# Binding the exposed strand of hydroxymyristoyl-ACP dehydratase

The surface covered on hydroxymyristoyl-ACP dehydratase is an exposed β-strand, flanked by a hydrophobic patch on a helix and by residues near the end of the chain. A 75-residue minibinder lays its third strand along this edge and its helix alongside. All structures and binding effects here are computed estimates that experiments would have to confirm.

Target sequence: MSDFFTHSIDIPADHPCFEGHFPGFPVFPAVAQLSLLTEAIAILHGGRCVIAAIASAKFLSPLGPGATVIVELRQRGDNSIDFVIRTAALVVAKGKLTYRMVEP

Starting binder: NLDEVERDVEITAPSGKKAKARVKVEIEGEGLKWKMLINLDPNIKYTSEELEYINKEALKYLEYLYENYIKPSLQ

Predicted structure:
């Protein structure tokens, strides 16, 4: 029995967020990284969702263009998830959130 | 000291419906920690689109707090 879900996402090298950003700061913005979470939760639960709360979201390493990102979700309760966003080599972000499924 | 910033904000969806969010950005060690809580008005029925709008606006405000209050103090 598994409460663990992973979802792989390729970040296009030509993603618009990279054209305006320079070395020395997170390359793929934190808000965009959090949007990856709602996408992964939507796939996991078969429906659209919104984040109701972020108990914590820690940003540990920059995420560059063309990266393959793995979103790891661990269901902790009916509406609570522990998450990790990583590449093969690095943990990019991690934290805890609650979400709400929304009607179509 | 600008090692953290926390705000309560009101978000108005295009429909005119309102919700509140408490948002926080803080420095933790050499990294950042973000927190958010969205408080919906119990007397309002929100559509899925309105909830998504409110969620996105709250996340944008978190980034605004980082960019305007925390990021400058790190430089």
């Amino acid at each position: 029995m598994s409460d663990f879900f992973t979802h792989s996402i390729d970040i296009p090298a030509d993603h618009p967020c990279f054209e305006g950003h320079f070395p020395g700061f997170p390359v793929f913005p934190a808000v965009a990284q959090l949007s990856l979470l709602t996408e992964a939760i939507a796939i996991l639960h078969g429906g659209r969702c919104v984040i109701a709360a972020i108990a914590s979201a820690k940003f540990l390493s920059p995420l560059g263009p063309g990266a393959t990102v793995i979103v790891e979700l661990r269901q902790r309760g009916d509406n609570s998830i522990d998450f990790v966003i990583r590449t093969a080599a690095l943990v990019v972000a991690k934290g805890k959130l609650t979400y709400r499924m929304v009607e179509p | 000291n600008l090692d953290e910033v926390e705000r309560d904000v009101e978000i108005t969806a295009p429909s005119g419906k309102k919700a509140k969010a408490r948002v926080k950005v803080e420095i933790e060690g050499e990294g950042l920690k973000w927190k958010m809580l969205i408080n919906l008005d119990p007397n309002i029925k929100y559509t899925s689109e309105e909830l998504e709008y409110i969620n996105k606006e709250a996340l944008k405000y978190l980034e605004y707090l980082y960019e305007n209050y925390i990021k400058p103090s790190l430089q």

Initially, binder Leu32, Trp34, Met36 and Ile38 form backbone hydrogen bonds with target Phe59, Ala57, Ile54 and Ala52, respectively. The binder's helix runs from target Val102 past Val50 to Val31, and binder glutamates form salt bridges with target Arg48 and Lys58. Each mutant is made from the best design so far and compared with it; all changes are in the binder.

## The paired strand and the helix beside it

Leu37Pro is predicted to bind far worse. The leucine, in the pairing strand, only grazes target Ala52 and Ala53, yet with proline the binder cannot be placed reliably. Proline lacks an amide hydrogen and restricts the backbone, so it probably distorts the strand.

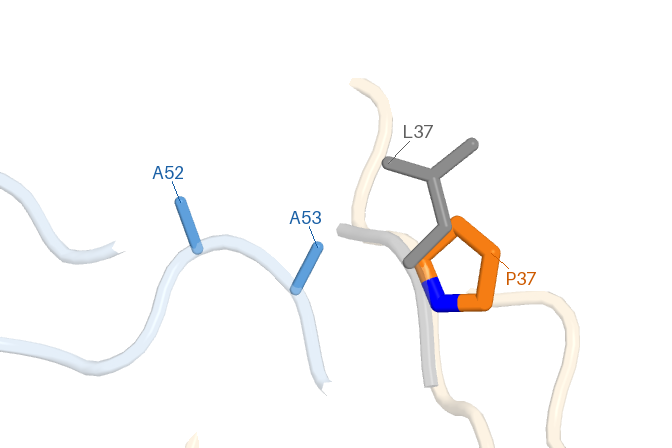
Leu37Pro overlaid on the earlier pose near target Ala52 and Ala53, with the old side chain gray, the new one orange and target residues blue. These views use one predicted model apiece and draw its polar contacts as dashes; some don't hold up in repeat predictions, and the text doesn't count them.

With Ile38Arg, computed binding goes down sharply. Ile38 bonds to the backbone of target Ala52, whereas the mutant has no dependable docked position. Arginine could make the same backbone bond, which suggests that its length or charge is the difficulty.

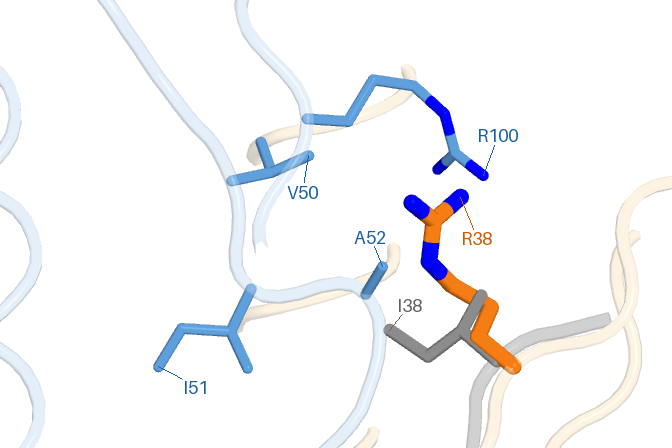
Ile38Arg overlaid on the earlier pose, with target Val50, Ile51, Ala52 and Arg100.

Asn55Lys comes out far behind in the prediction. From the binder's helix, asparagine rests against target Val50 and Ile51 and hydrogen-bonds to the Ile51 backbone. Lysine leaves the complex uncertain, plausibly because a long, charged side chain cannot replace a neutral amide so close to the target.

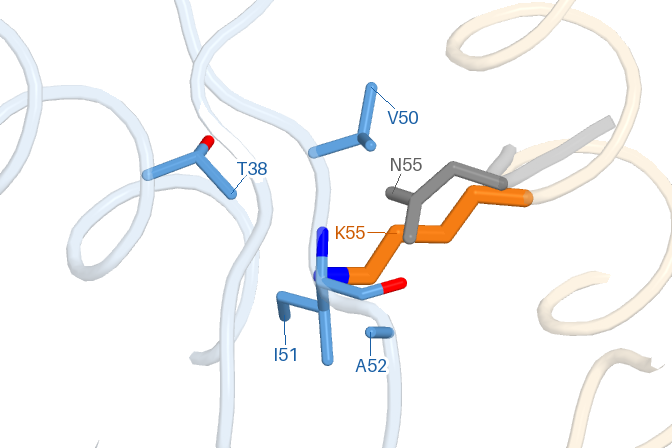
Asn55Lys overlaid on the earlier pose, with target Thr38, Val50, Ile51 and Ala52.

Met36Arg/Lys71Phe is predicted to be very harmful. Binder Met36 lies against target Ile51 and Ile54, while Lys71, late in the helix, has no stable contact in this design. No convincing complex emerges. Placing a charge between isoleucines is the likelier cause, although the changes are not separated.

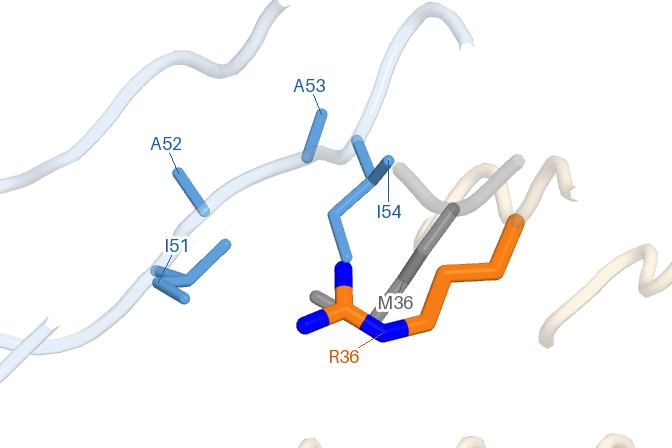
Met36Arg with target Ile51, Ala52, Ala53 and Ile54.

Computed binding also falls steeply for Ser48Asn/Leu51Ile. Early in the binder's helix, Ser48 touches target Val102 and hydrogen-bonds to the Glu103 backbone, while Leu51 covers target Val50 and Val102. The mutant's placement is unresolved. A larger residue at 48 or a β-branched one at 51 could upset this fit.

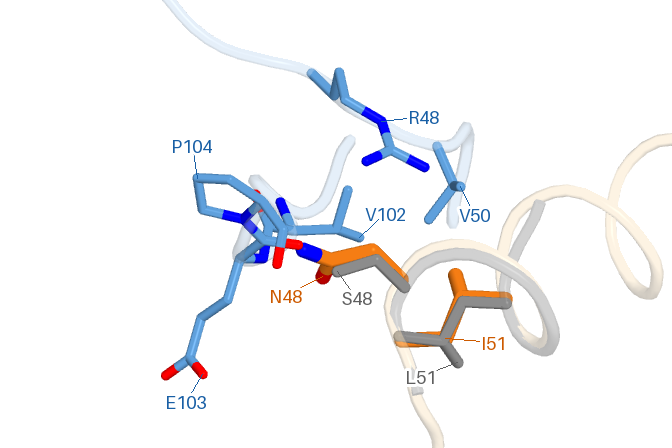
Ser48Asn/Leu51Ile overlaid on the earlier pose, near target Val50, Val102 and Glu103.

## The hydrophobic patch and the interface rim

Trp34Tyr is predicted to bind far better and becomes the best design so far. Tryptophan contacts target Ala30, Val31, Leu34 and Phe59. Tyrosine keeps Ala30, Phe59 and the backbone bond to Ala57, but gives up Val31 and Leu34. The contacts alone do not explain the gain; perhaps the smaller ring lets the strand settle more comfortably.

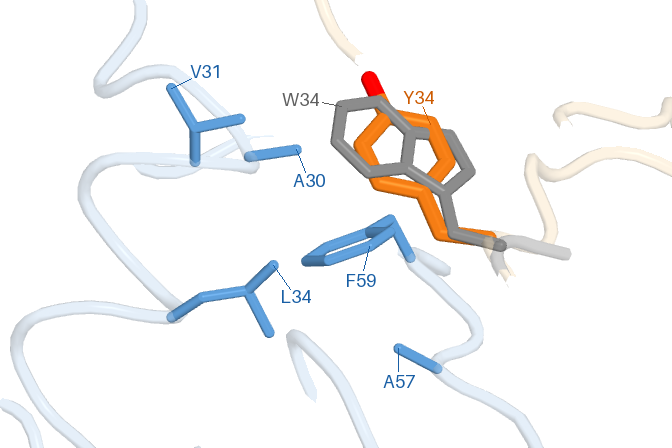
Trp34Tyr with target Ala30, Val31, Leu34, Ala57 and Phe59.

Tyr34Asp/Met36Phe falls far behind in the prediction. The original strand residues cover target Ala30, Phe59, Ile51 and Ile54, and the mutant has no reliable binding position. Aspartate may bury a charge on this nonpolar surface, and rigid phenylalanine may not fit where flexible methionine does.

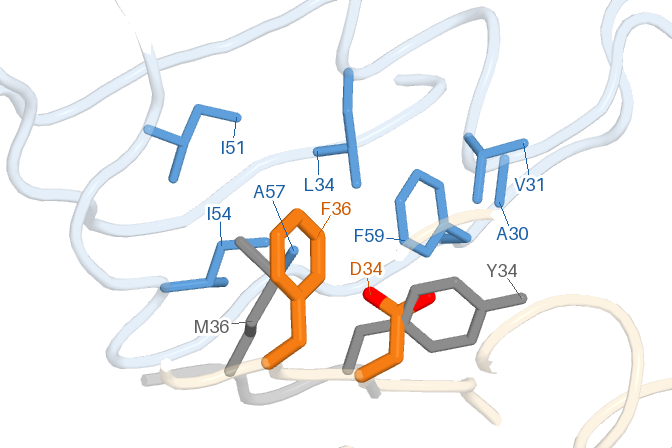
Tyr34Asp/Met36Phe overlaid on the earlier pose, near target Ala30, Ile51, Ile54 and Phe59.

Leu40Gln is predicted to be harmless, but brings no gain and is not kept. This binder loop residue goes from brushing target Arg100 to hydrogen-bonding with it. Competition from water may leave such a bond with little net value.

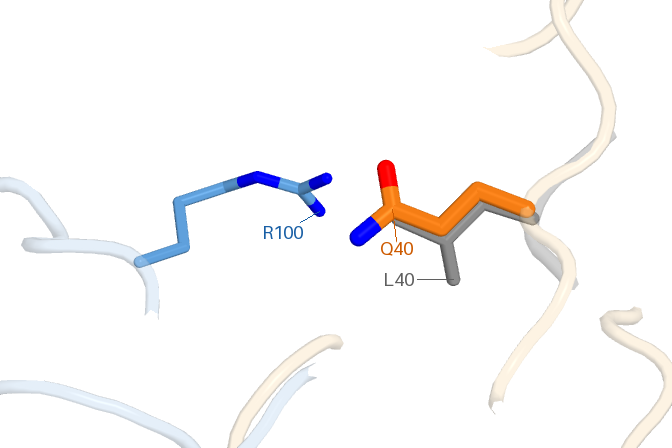
Leu40Gln beside target Arg100.

For Asn55Phe/Leu59Asn, computed binding drops a long way. In the binder's helix, Asn55 bonds to the target Ile51 backbone and Leu59 leans on target Val31; the mutant cannot be docked with confidence. Phenylalanine cannot make that hydrogen bond, and asparagine is a polar replacement for a hydrophobic contact, so either could be responsible.

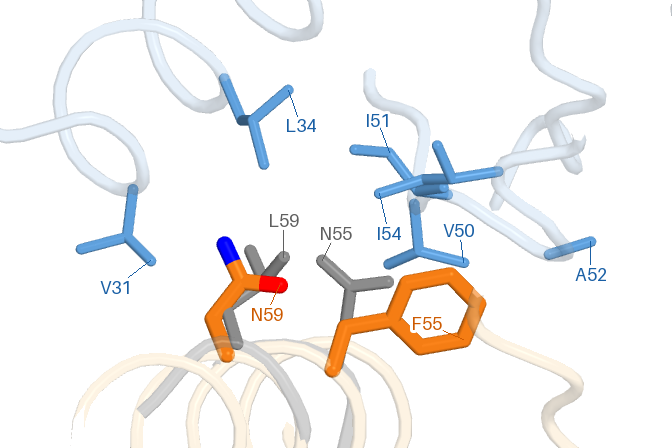
Asn55Phe/Leu59Asn overlaid on the earlier pose, near target Val31, Val50 and Ile51.

Glu49Asp/Leu59Thr is predicted to bind much worse. Binder Asp49 forms a salt bridge with target Arg48, which the glutamate hardly reaches in the best design so far, and Thr59 meets target Leu34 instead of Val31. Binder Glu63 trades its Val31 contact for a hydrogen bond to the target Ala30 backbone, and binder Lys71 loses its current contact with target Phe22. The helix seems to shift, at a cost the new polar bonds do not repay.

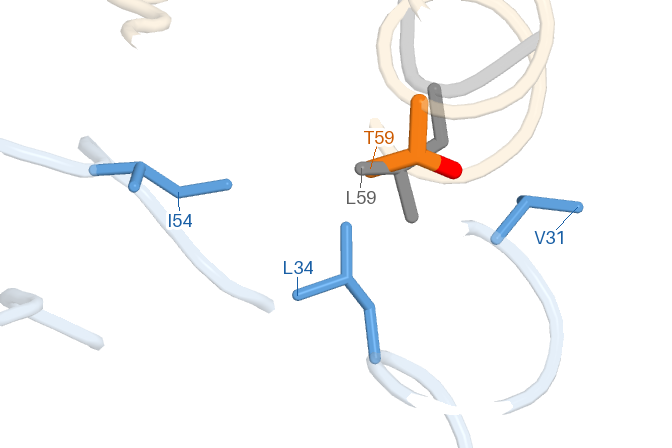
Leu59Thr with target Val31, Leu34 and Ile54.

The prediction puts Tyr34Lys/Lys71Phe far behind. Lys34 retains tyrosine's partners, target Ala30, Ala57 and Phe59. Phe71 reaches target Phe25 as well as Phe22, and binder Tyr66 also meets Phe22, while binder Glu63 leaves target Val31. These added aromatic contacts do not rescue the mutant. Lysine may be a poor substitute for a ring on a nonpolar patch, but neither change is tested alone.

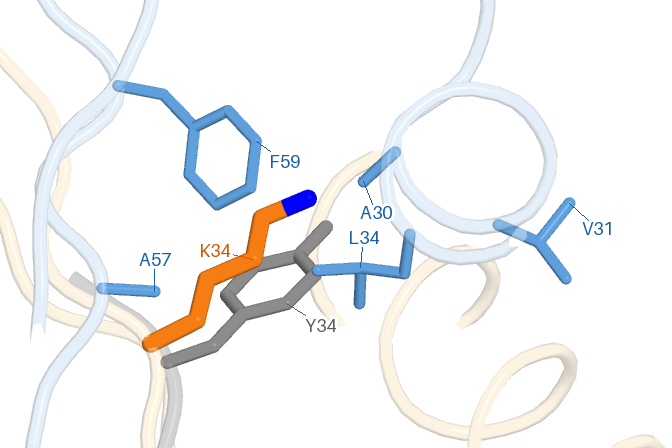
Tyr34Lys with target Ala30, Val31, Leu34, Ala57 and Phe59.

Glu52Ser leaves computed binding about level and is not carried forward. The helix glutamate forms a salt bridge with target Arg48 and touches Val50, whereas serine simply hydrogen-bonds to Arg48. The charge pair therefore appears dispensable.

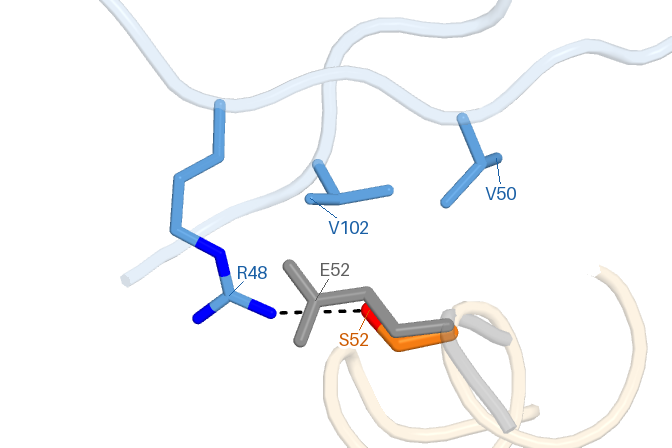
Glu52Ser with target Arg48, Val50 and Val102.

Leu59Ser is predicted to be strongly harmful. Both side chains touch target Val31, so the contacts offer no direct explanation. Serine presumably buries much less hydrophobic surface, a reading consistent with the losses in the mutants carrying asparagine or threonine here.

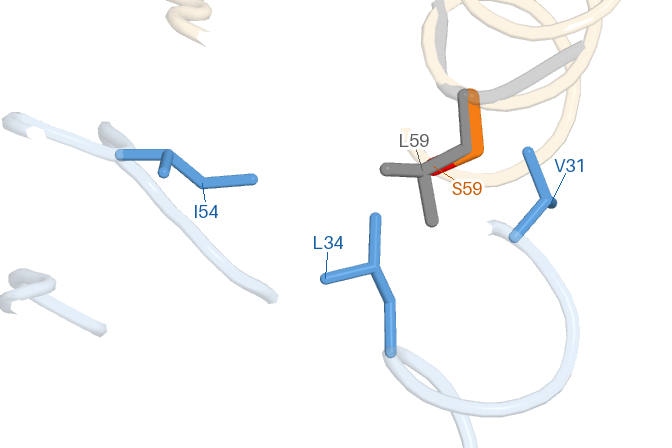
Leu59Ser with target Val31, Leu34 and Ile54.

Tyr34Asp/Ser48Asp sends computed binding far down. It removes the ring lying against target Ala30 and Phe59 and the serine bonded to the target Glu103 backbone, and no trustworthy complex remains. Both mutants containing Asp34 fare badly, which points to charge being unwelcome there, though each includes another change.

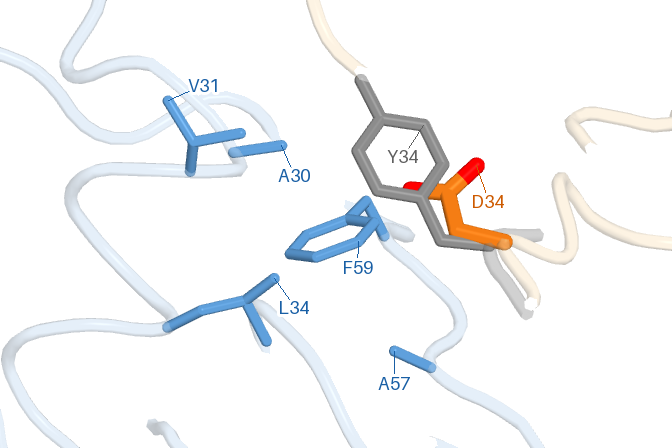
Tyr34Asp overlaid on the earlier pose, near target Ala30, Ala57 and Phe59.

## The two ends of the paired strand

Ile38Phe is predicted to bind worse. Phenylalanine preserves both the backbone bond and the side-chain contact with target Ala52, but binder Leu51 loses touch with target Val102. The ring may nudge the neighbouring helix. Together with the arginine result, this suggests limited room at position 38.

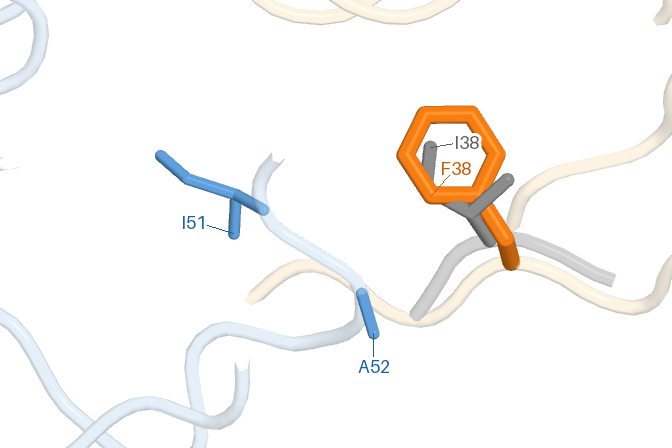
Ile38Phe beside target Ile51 and Ala52.

Leu51Glu comes out about even in the prediction and is not adopted. The helix residue exchanges a hydrophobic contact with target Val102 for a salt bridge with target Arg100. One interaction apparently compensates for the other where the target offers both kinds of partner.

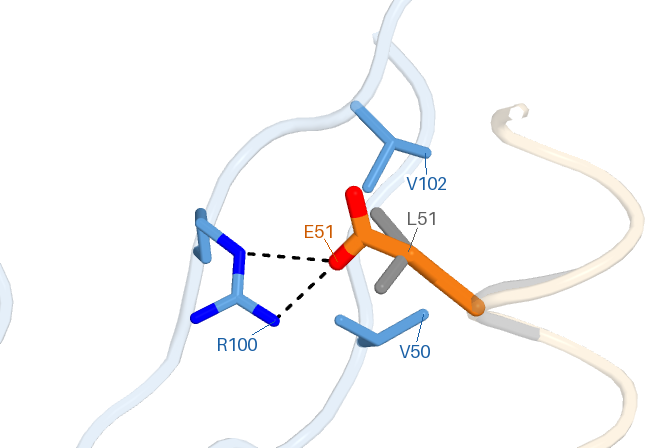
Leu51Glu with target Val50, Arg100 and Val102.

With Glu28Asp/Lys33Glu, computed binding goes up, and both changes join Tyr34 in the best design so far. On the binder's second strand, the shorter Asp28 loses the salt bridge to target Lys58, but binder Glu30 in the adjoining loop takes it over. Glu33 stays against Lys58 and now hydrogen-bonds to target Ser56, which lysine only touches. Swapping a positive charge for a negative one beside Lys58 plausibly helps, although the credit belongs to the pair.

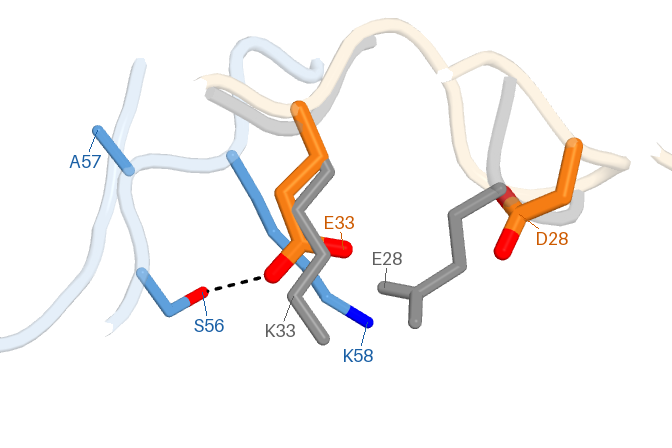
Glu28Asp/Lys33Glu with target Ser56, Ala57 and Lys58.

## Along the binder's helix

Glu49Ser/Glu63His is predicted to be harmless, without an advantage, and is not retained. Binder position 49 has no lasting target contact before or after, and His63 rests on target Val31 as the glutamate does. Neither negative charge appears essential.

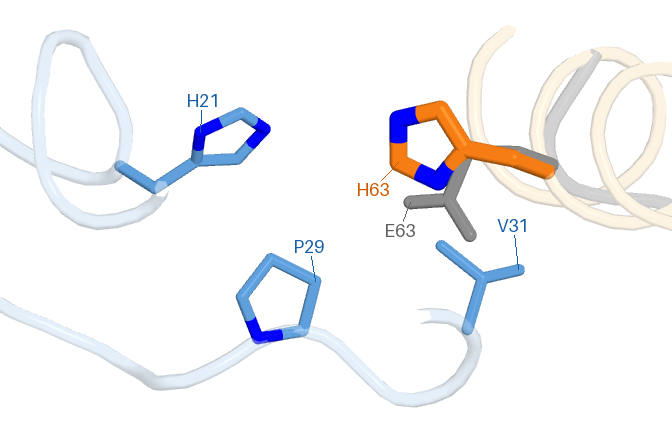
Glu63His with target His21, Pro29 and Val31.

Asn55Gln/Tyr66Phe makes little difference to computed binding and is not kept. Gln55 preserves the contact with target Val50 and the hydrogen bond to the Ile51 backbone, though it no longer nestles against Ile51. Binder position 66 has no consistent target partner with either ring. Set beside the lysine and phenylalanine mutants at 55, this suggests that the neutral amide matters more than its exact reach.

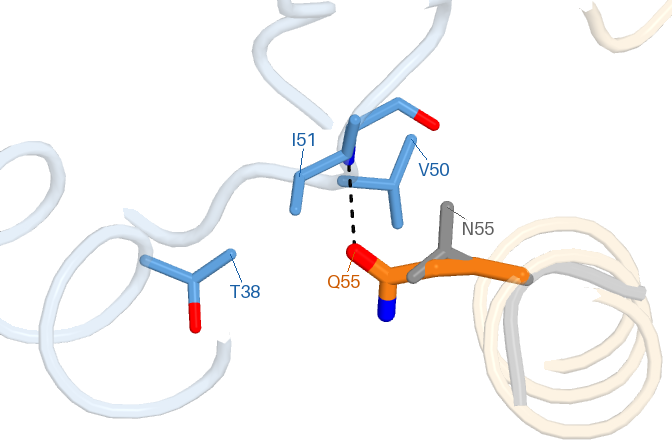
Asn55Gln with target Thr38, Val50 and Ile51.

## The whole interface

The best design overall is Glu28Asp/Lys33Glu/Trp34Tyr. It is predicted to bind far better than the starting binder, and its interface is modelled with confidence.

Final binder: NLDEVERDVEITAPSGKKAKARVKVEIDGEGLEYKMLINLDPNIKYTSEELEYINKEALKYLEYLYENYIKPSLQ

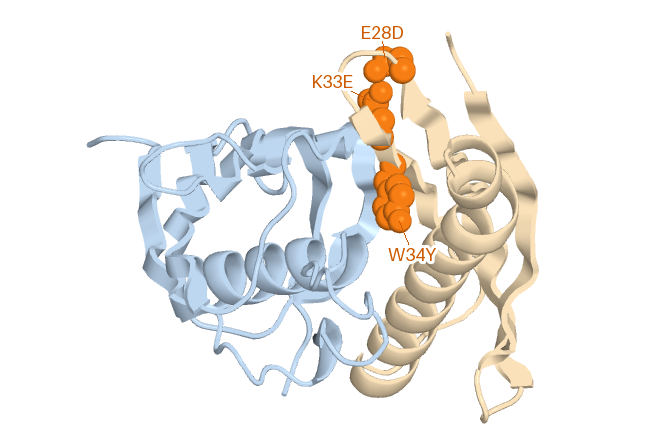
The final complex, with the target pale blue, the binder pale orange and the side chains that differ from the start as orange spheres.

The predictions favor a binder whose positions 32, 34, 36 and 38 pair with the target's backbone from Phe59 to Ala52, with no proline interrupting the strand. Tyrosine is the best residue tried at 34, against target Ala30 and Phe59. Isoleucine is preferred to larger side chains at 38. Methionine at 36 suits target Ile51 and Ile54, though its replacements appear only in double mutants. Around target Lys58 and Ser56, the favored arrangement is acidic: binder Glu30 and Glu33, accompanied by Asp28.

On the binder's helix, the predictions favor a neutral amide at 55 to bond with the target Ile51 backbone, and leucine at 59 near target Val31. Ser48 is worth retaining, on the weaker evidence of paired changes. Binder positions 40, 49, 51, 52, 63 and 66 each tolerate at least one substitution, and new polar bonds to target Arg100 bring no predicted gain. The things to avoid are charge at 34, 36, 38 or 55, extra bulk at 38, and small polar residues at 59.